# Designing a nanobody against FliW

The target was flagellar assembly factor FliW from Treponema sp.

FliW sequence: MSEQSEIFEKKLLIEKGLLGFETITNYSLTHADLEPFMWLKAEGEKNLAFLVVDPFILFSDYEIDVDDNSLSEIDIKNPSDVVVLTILTVSKTGEEPTANLQGPVIVNKNNNKAIQVVLSDPRWMTKHSITNQLETRGA

Starting nanobody, numbered sequentially rather than by an antibody scheme: EVQLVESGGGQVETGGSLRLSCQASGSTFSIYDMAWFRQRPGKEREFVATIQGPFDYTTYGSSVKGRFTISRDNAKSTVYLQMNSLKPEDTAVYYCYAEGILGESWGQGTQVTVSS

Predicted starting complex, target first:
């Protein structure tokens, strides 16, 4: 009798879409080859996927203050319902990989609804280099 | 650096239950996965269960699936292994494992002995 490996896949509903891709609402989230990264893939769009990661493991000082309206749009009842993902940008031209800490995706892990928010805290920008964090892993 | 300390091991009769705990300390913010492994007498260390963040996705070894449950309390930096319907074959040293952006850590292990 053989045992099948389970493959992590989580279907997400992002009713308002992502910035720049507002008409696409159904995504799947799967593990990427390199932990702890994940692929956020647009369902039905073969060429649209985003590399994402939990920002708190890369940026120990990261903080988010999400308005109550955004939280209620995805039915967040408690802080423990929340998973935060940030979208990474990786360039073929040798530019440093970056994380969008200003525009995190907030996921309600109980109902798989998500919303991308724009944080007002000026510490968080759309292009934070992650090279140092990646080099620490490789060191 | 991360340190792991297991507790909750002991002796129990076949069919019984035990709950193992593992407390992480140090740079625990960096941890994204936690797991349990075990080493049975005369055998190599083998995978038991893992819980992968941030969604707490769980995976189990085939010999324990349905009987063991991994869970964690991130506020306490603690992972648990609830072991039910224990069999003599579950007798082993159980090791806690953590993986994070800063590297891997292993606990020293806790002995579980299941008597008939």
């Amino acid at each position: 009798m053989s045992e099948q490996s389970e493959i992590f896949e989580k279907k997400l509903l992002i009713e308002k879409g992502l910035l720049g891709f507002e008409t696409i609402t159904n995504y799947s989230l799967t593990h990427a080859d390199l932990e702890p990264f994940m692929w956020l893939k647009a369902e039905g769009e073969k060429n649209l996927a985003f590399l994402v990661v939990d920002p708190f493991i890369l940026f120990s000082d990261y903080e988010i203050d999400v308005d109550d309206n955004s939280l209620s749009e995805i039915d967040i009842k408690n802080p423990s319902d929340v998973v935060v993902l940030t979208i990474l940008t990786v360039s073929k031209t040798g530019e440093e990989p970056t994380a969008n800490l200003q525009g995190p995706v907030i996921v309600n892990k109980n109902n798989n609804k998500a919303i991308q928010v724009v944080l007002s805290d000026p510490r968080w920008m759309t292009k934070h280099s992650i090279t140092n964090q990646l080099e620490t892993r490789g060191a | 650096e991360v340190q792991l300390v297991e507790s909750g091991g002991g002796q129990v009769e076949t069919g019984g239950s035990l709950r193992l705990s593992c407390q992480a300390s140090g740079s625990t913010f960096s941890i994204y996965d936690m797991a349990w492994f075990r080493q049975r007498p005369g055998k190599e260390r083998e995978f038991v269960a893992t819980i992968q963040g941030p969604f707490d996705y769980t995976t189990y070894g085939s010999s324990v699936k349905g009987r063991f449950t991994i869970s964690r309390d991130n506020a306490k930096s603690t992972v648990y292994l609830q072991m039910n319907s224990l069999k003599p074959e579950d007798t082993a040293v159980y090791y806690c494992y953590a993986e994070g952006i800063l590297g891997e850590s292993w606990g020293q292990g806790t002995q579980v002995t299941v008597s008939s």

All structures and effects described here came from computation, not from experiments.

## The CDR loops and the target's hydrophobic surface

The first variant of the nanobody, Ser30→Gln/Tyr32→Phe/Pro54→Val/Ile101→Leu, decreased predicted affinity relative to the starting design, which remained the parent. Phe32 still lay against the target's Glu35, Pro36 and Ile57, but without a hydroxyl it made no hydrogen bond to Arg137. Val54 lost proline's contact with FliW's Met38, while Leu101 added one with Gln133. Either loss may have contributed.

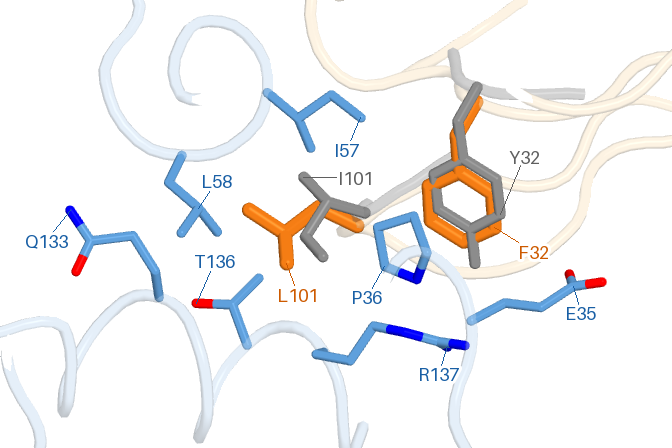
Ile101→Leu and Tyr32→Phe near FliW's Glu35, Leu58 and Arg137, with old side chains gray, new ones orange and target residues blue. Here and below, any dashes link polar atoms that lie close in one sampled model; a bond that most other predictions lack is treated as absent in the text.

Predicted affinity fell with Asp33→Glu/Tyr57→Pro/Leu102→Asp. In CDR2, Tyr57 had hydrogen-bonded to the target's Glu6 and rested on Phe8; proline kept only the Phe8 contact. Glu33 left a negative charge beside FliW's Glu35, just as aspartate had, so the variant gave up a bond without relieving that likely repulsion.

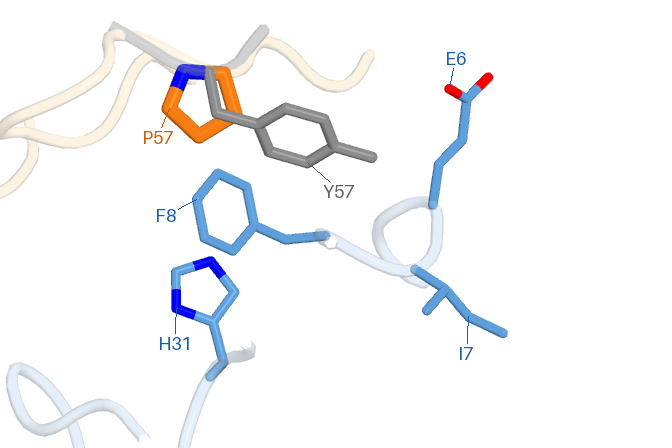
Tyr57→Pro beside the target's Glu6, Ile7, Phe8 and His31.

Pro54→Val alone caused a large decrease in predicted affinity. The CDR2 proline had nestled against the target's Met38, Asp54 and Val83, and the variant could not be placed reliably on FliW. The contacts did not explain why this was more damaging than the first variant, which included the same valine.

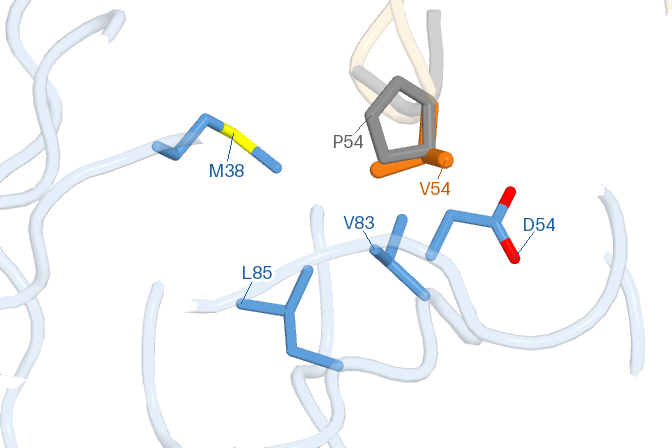
Pro54→Val overlaid on the parent's pose, near FliW's Met38, Asp54 and Val83.

With Pro54→Val/Phe55→Tyr/Asp56→Glu/Leu102→Phe, predicted affinity dropped sharply, and no dependable binding mode emerged. The parent's Phe55 sat among the target's Phe8, Lys10, Leu29, Val83, Val107 and Lys109, a largely hydrophobic site that might tolerate a hydroxyl poorly. Yet Val54 alone had been enough for a similar drop, so tyrosine could not be blamed.

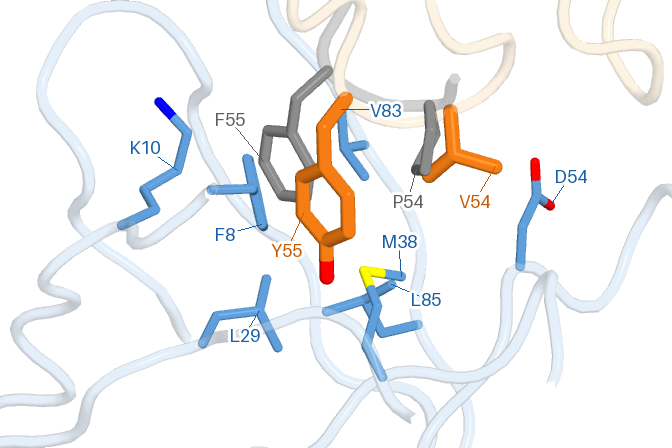
Phe55→Tyr and Pro54→Val overlaid on the parent's pose, near FliW's Phe8, Leu29, Met38 and Val83.

## Around the target's Glu35 and Asp54

Tyr32→Asp, in CDR1, greatly decreased predicted affinity and left the complex uncertain. Tyrosine had covered the target's Glu35, Pro36 and Ile57 and hydrogen-bonded to Arg137. Aspartate probably cost the nanobody twice, removing the broad ring and adding another negative charge near FliW's Glu35.

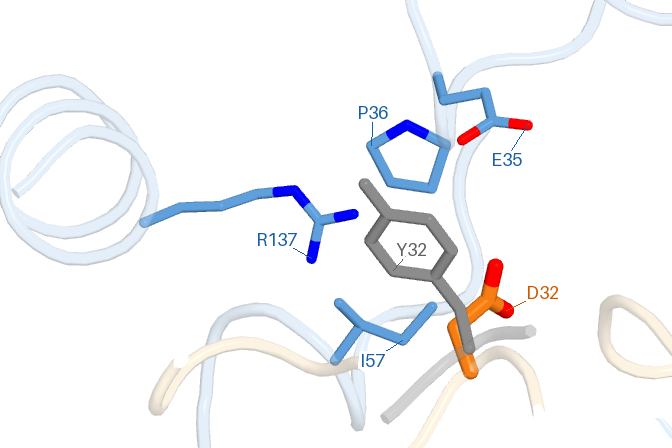
Tyr32→Asp beside the target's Glu35, Pro36, Ile57 and Arg137.

Ser30→Arg/Gly53→Lys/Glu99→Lys increased predicted affinity and became the parent. In CDR3, Glu99 had faced the like charge of the target's Glu35, whereas Lys99 formed a salt bridge with it. Arg30 reached the backbone of FliW's Gln133, Lys53 found no consistent partner, and Tyr32 lost its bond to the target's Arg137. Turning repulsion into attraction was a plausible source of the gain, though it was not tested separately.

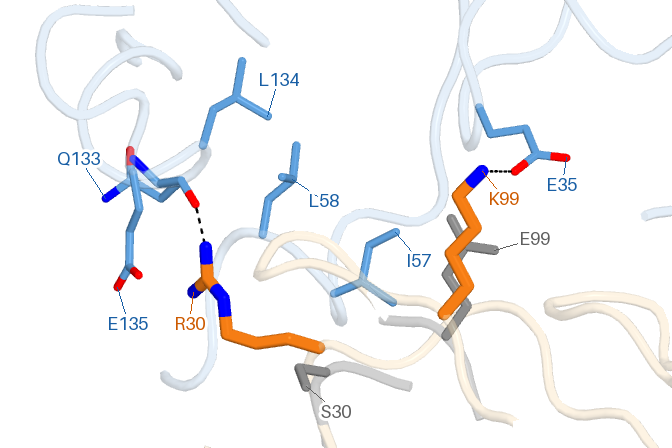
Ser30→Arg and Glu99→Lys with the target's Glu35, Ile57 and Gln133.

A steep decrease in predicted affinity followed Ile31→Leu/Phe55→Ile/Tyr57→His/Thr59→Asn, which had no trustworthy placement on the target. Ile31 and Thr59 had only grazed FliW, but Phe55 and Tyr57 both leaned on its Phe8. Smaller side chains at these two CDR2 positions may have left that surface poorly covered.

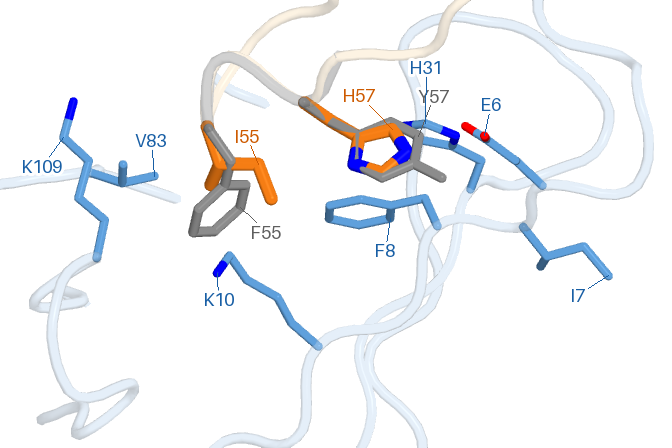
Phe55→Ile and Tyr57→His overlaid on the parent's pose, near FliW's Phe8, Val83 and Lys109.

For Gln52→Glu/Pro54→Val/Gly100→Thr/Leu102→Ile, predicted affinity rose, and all four substitutions were carried forward. Glu52 hydrogen-bonded to the target's His31, which glutamine had hardly reached, and Ile102 gained contact with Arg137. Val54 touched FliW's Met38 and Asp54 but not Val83; Thr100 had no steady partner.

The nanobody's unchanged residues shifted too. Lys53 formed a salt bridge with the target's Asp54 and Tyr57 bonded to the Glu6 backbone, while Arg30 let go of Gln133. Val54, so costly alone in the starting design, was tolerated here, suggesting that its effect depended on its neighbors.

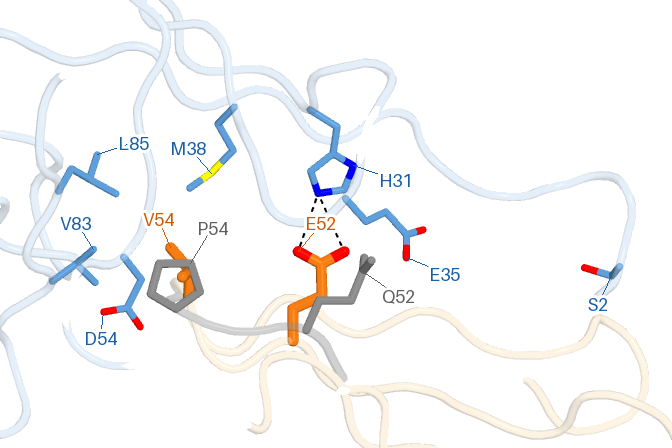
Pro54→Val and Gln52→Glu near the target's His31, Met38 and Asp54.

## CDR2 and the edges of the interface

Tyr57→Trp decreased predicted affinity. The larger ring spread along the target from Gln4 to Phe8, but tyrosine's hydrogen bond to the Glu6 backbone disappeared. Glu52 also lost its bond to FliW's His31, and Tyr32 its contact with the target's Ile57. The extra bulk may have nudged the nanobody away from interactions worth more than the added surface.

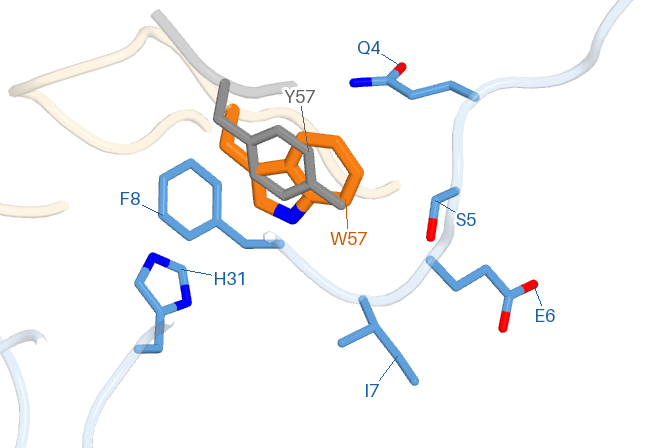
Tyr57→Trp alongside the target's Gln4 to Phe8 stretch and His31.

The CDR1 substitution Arg30→Ile lowered predicted affinity. Arginine had only brushed the target's Ile57, Gln133 and Thr136, and isoleucine brushed Ile57 alone. The neighboring Phe29 lost its packing against that same FliW residue, while Ile101 gained contact with Arg137. These small shifts did not clearly account for the result.

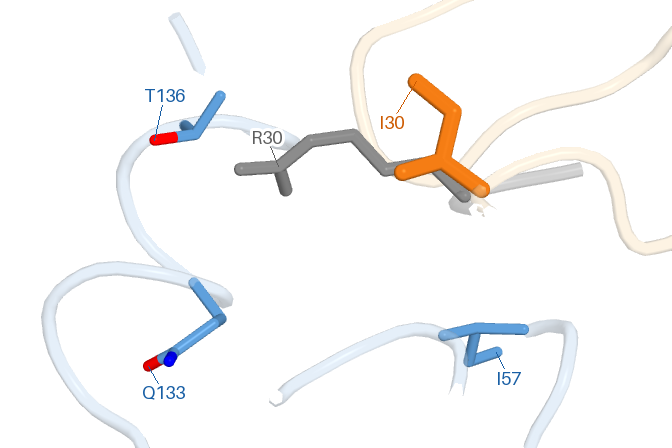
Arg30→Ile near the target's Ile57, Gln133 and Thr136.

Asp56→Tyr/Tyr57→Gln/Ile102→Leu brought a large decrease in predicted affinity, with no credible model of the complex. In the parent, Asp56 formed a salt bridge with the target's Lys109, Tyr57 engaged Glu6 and Phe8, and Ile102 lay against Arg137. Removing a charge pair and an aromatic ring side by side in CDR2 was a likely cause.

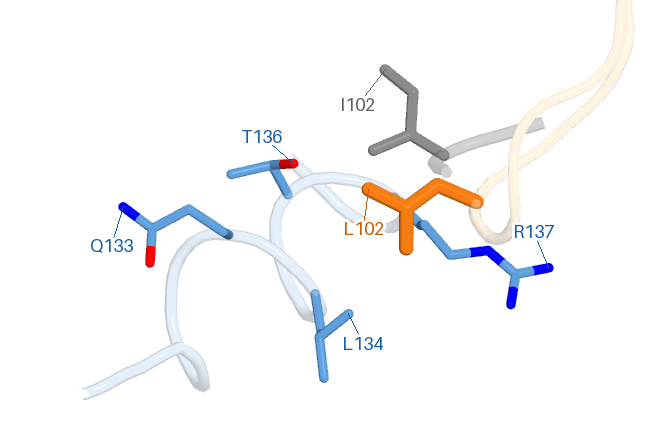
Ile102→Leu overlaid on the parent's pose, near FliW's Leu134, Thr136 and Arg137.

Predicted affinity fell heavily with Glu52→Asn/Phe55→Leu/Ile101→Arg, and the binding orientation became unclear. Glu52 had bonded to the target's His31, Phe55 had filled the site around Phe8 and Leu29, and Ile101 had rested on Pro36 and Leu58. Leucine lacks a flat ring and arginine brings charge to a nonpolar patch, so several changes could have hurt.

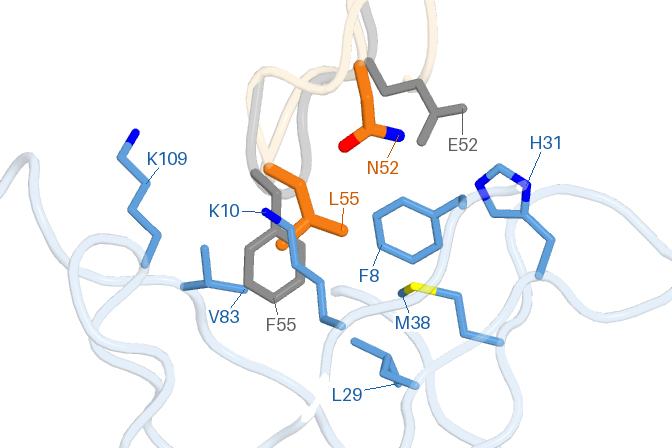
Phe55→Leu and Glu52→Asn overlaid on the parent's pose, near FliW's Phe8, Leu29 and His31.

Phe29→Ser/Val54→Met/Tyr57→Val also decreased predicted affinity. Met54 reached farther than valine, adding the target's Val83 and Leu85, but Ser29 only skimmed Ile57 and Ser60, where phenylalanine had packed. Val57 kept FliW's Phe8 without the Glu6 backbone bond. Glu52 lost the target's His31 and Phe55 lost Val107, and together these losses apparently outweighed the gains.

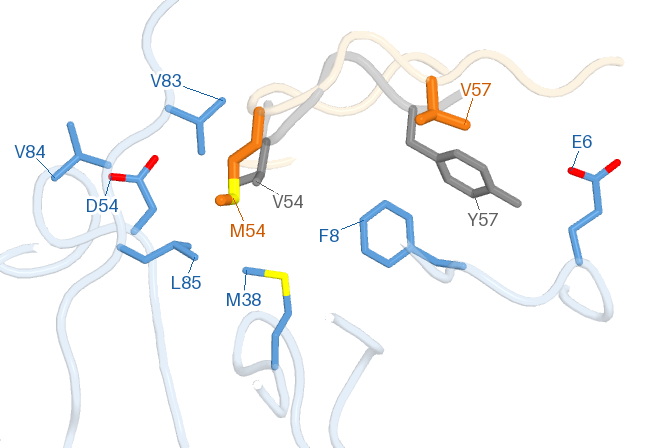
Val54→Met and Tyr57→Val with the target's Phe8, Met38, Val83 and Leu85.

## The residues facing Glu35

The combination Tyr32→Glu/Asp33→Trp/Tyr57→Leu/Lys99→Leu sharply decreased predicted affinity and yielded no reliable complex. In this parent, Tyr32 hydrogen-bonded to the target's Glu35 and Lys99 formed a salt bridge with it. The variant removed both partners and supplied a new negative charge, probably undoing any benefit from replacing Asp33. It also gave up the Tyr57 ring.

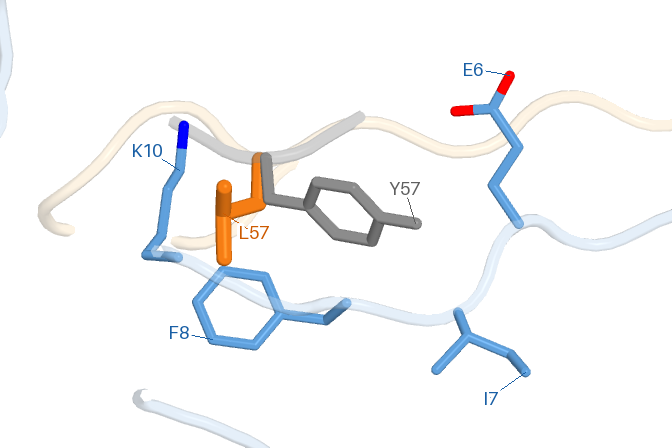
Tyr57→Leu overlaid on the parent's pose, near FliW's Glu6, Phe8 and Lys10.

Tyr32→Arg/Asp33→Gln/Phe55→Tyr/Tyr57→Trp produced a major decrease in predicted affinity. In principle, Arg32 and Gln33 offered charges better suited to the target's Glu35, but the variant had no convincing pose. Altering all three aromatic residues that had packed around FliW's Pro36 and Phe8 may have overwhelmed that advantage.

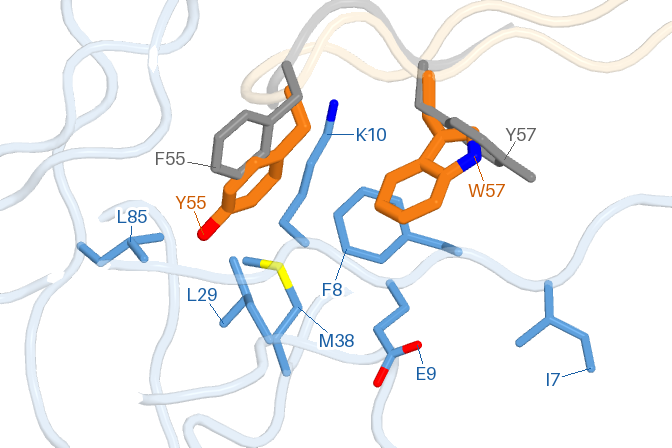
Phe55→Tyr and Tyr57→Trp overlaid on the parent's pose, near FliW's Phe8, Lys10 and Leu29.

With Asp33→Lys, predicted affinity increased, giving a new parent. The CDR1 aspartate had sat close to the negative charge of the target's Glu35, and lysine formed a salt bridge there instead. Lys99 lost its own bridge to that glutamate, so the pairing had moved between loops. The gain therefore probably owed much to removing the repulsion.

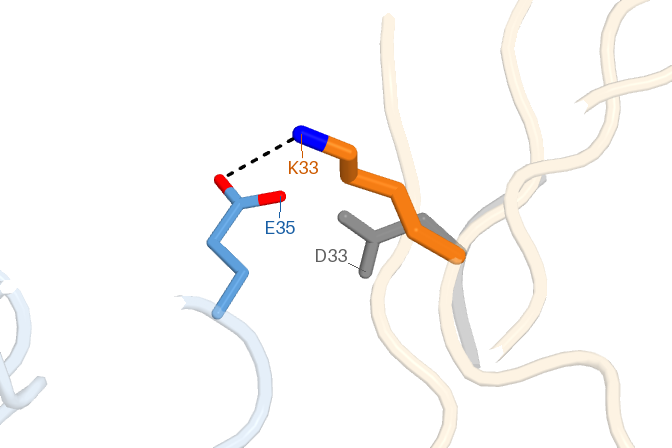
Asp33→Lys beside the target's Glu35.

## Charged and peripheral contacts across the loops

Arg30→His/Lys53→Pro/Asp56→Phe/Tyr57→Leu decreased predicted affinity substantially, leaving no well-defined binding mode. Lys53 and Asp56 had formed salt bridges with the target's Asp54 and Lys109, respectively, and Tyr57 had packed against Phe8 and His31. The replacements could supply neither charge, and proline may also have distorted CDR2.

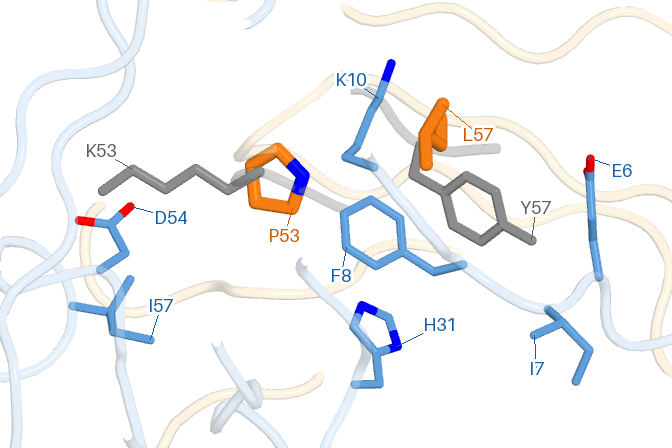
Tyr57→Leu and Lys53→Pro near the target's Phe8, His31 and Asp54.

Predicted affinity declined with Phe29→Ser/Thr58→Pro/Lys99→Glu/Ile102→Leu. Ser29 lost phenylalanine's packing on the target's Ile57 and Ser60, and Leu102 made only glancing contacts where isoleucine had rested on Leu134. Neither Pro58 nor Glu99 touched FliW consistently. Tyr32 lost its bond to the target's Glu35 and Tyr57 its contact with His31, suggesting a general loosening.

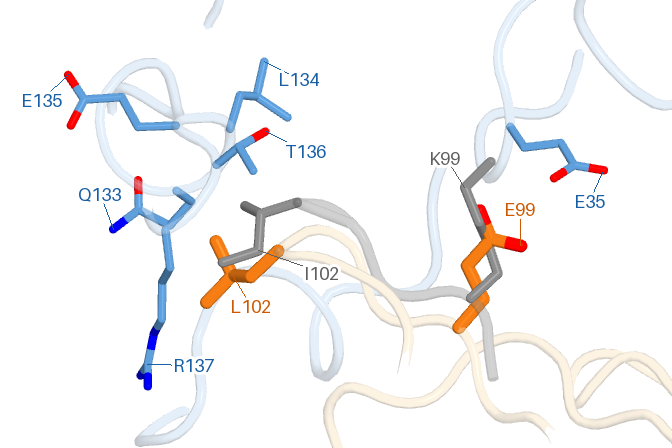
Ile102→Leu and Lys99→Glu with the target's Glu35, Leu134 and Arg137.

## What FliW wants from a binder

The best design was the Asp33→Lys variant, with a confidently modelled interface and far higher predicted affinity than the start. In all, it carried Ser30→Arg/Asp33→Lys/Gln52→Glu/Gly53→Lys/Pro54→Val/Glu99→Lys/Gly100→Thr/Leu102→Ile.

Its sequence: EVQLVESGGGQVETGGSLRLSCQASGSTFRIYKMAWFRQRPGKEREFVATIEKVFDYTTYGSSVKGRFTISRDNAKSTVYLQMNSLKPEDTAVYYCYAKTIIGESWGQGTQVTVSS

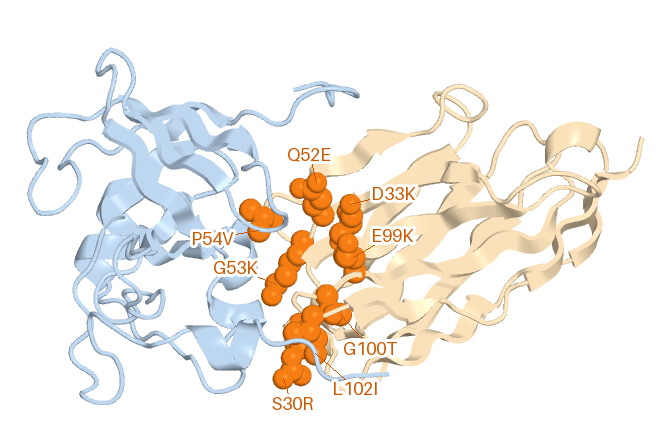
The final complex, with FliW pale blue, the nanobody pale orange and side chains that differ from the start as orange spheres.

The predictions favored keeping the nanobody's aromatic core: Phe55 in the site around the target's Phe8, Leu29, Val83 and Val107, Tyr57 against Phe8 and His31, and Tyr32 over Glu35, Pro36 and Ile57. Every variant that changed one of these lost predicted affinity, although Phe55 was never changed alone. Nonpolar side chains completed the packing, with Phe29 on FliW's Ile57, Val54 on Met38, Ile101 on Pro36 and Leu58, and Ile102 on Leu134.

Around that core, the models preferred complementary charges. The clearest case was a lysine at nanobody position 33, facing the target's Glu35. Lys53 paired with FliW's Asp54, Asp56 with Lys109 and Glu52 with His31, though their individual contributions were not isolated. Arg30 was preferred to isoleucine despite little direct contact.

The predictions argued against acidic side chains near the target's Glu35, against enlarging the nanobody's Tyr57 to tryptophan, and against stripping the charges from CDR2. They also advised caution at binder position 54, where valine was harmful alone in one background yet part of an improvement in another.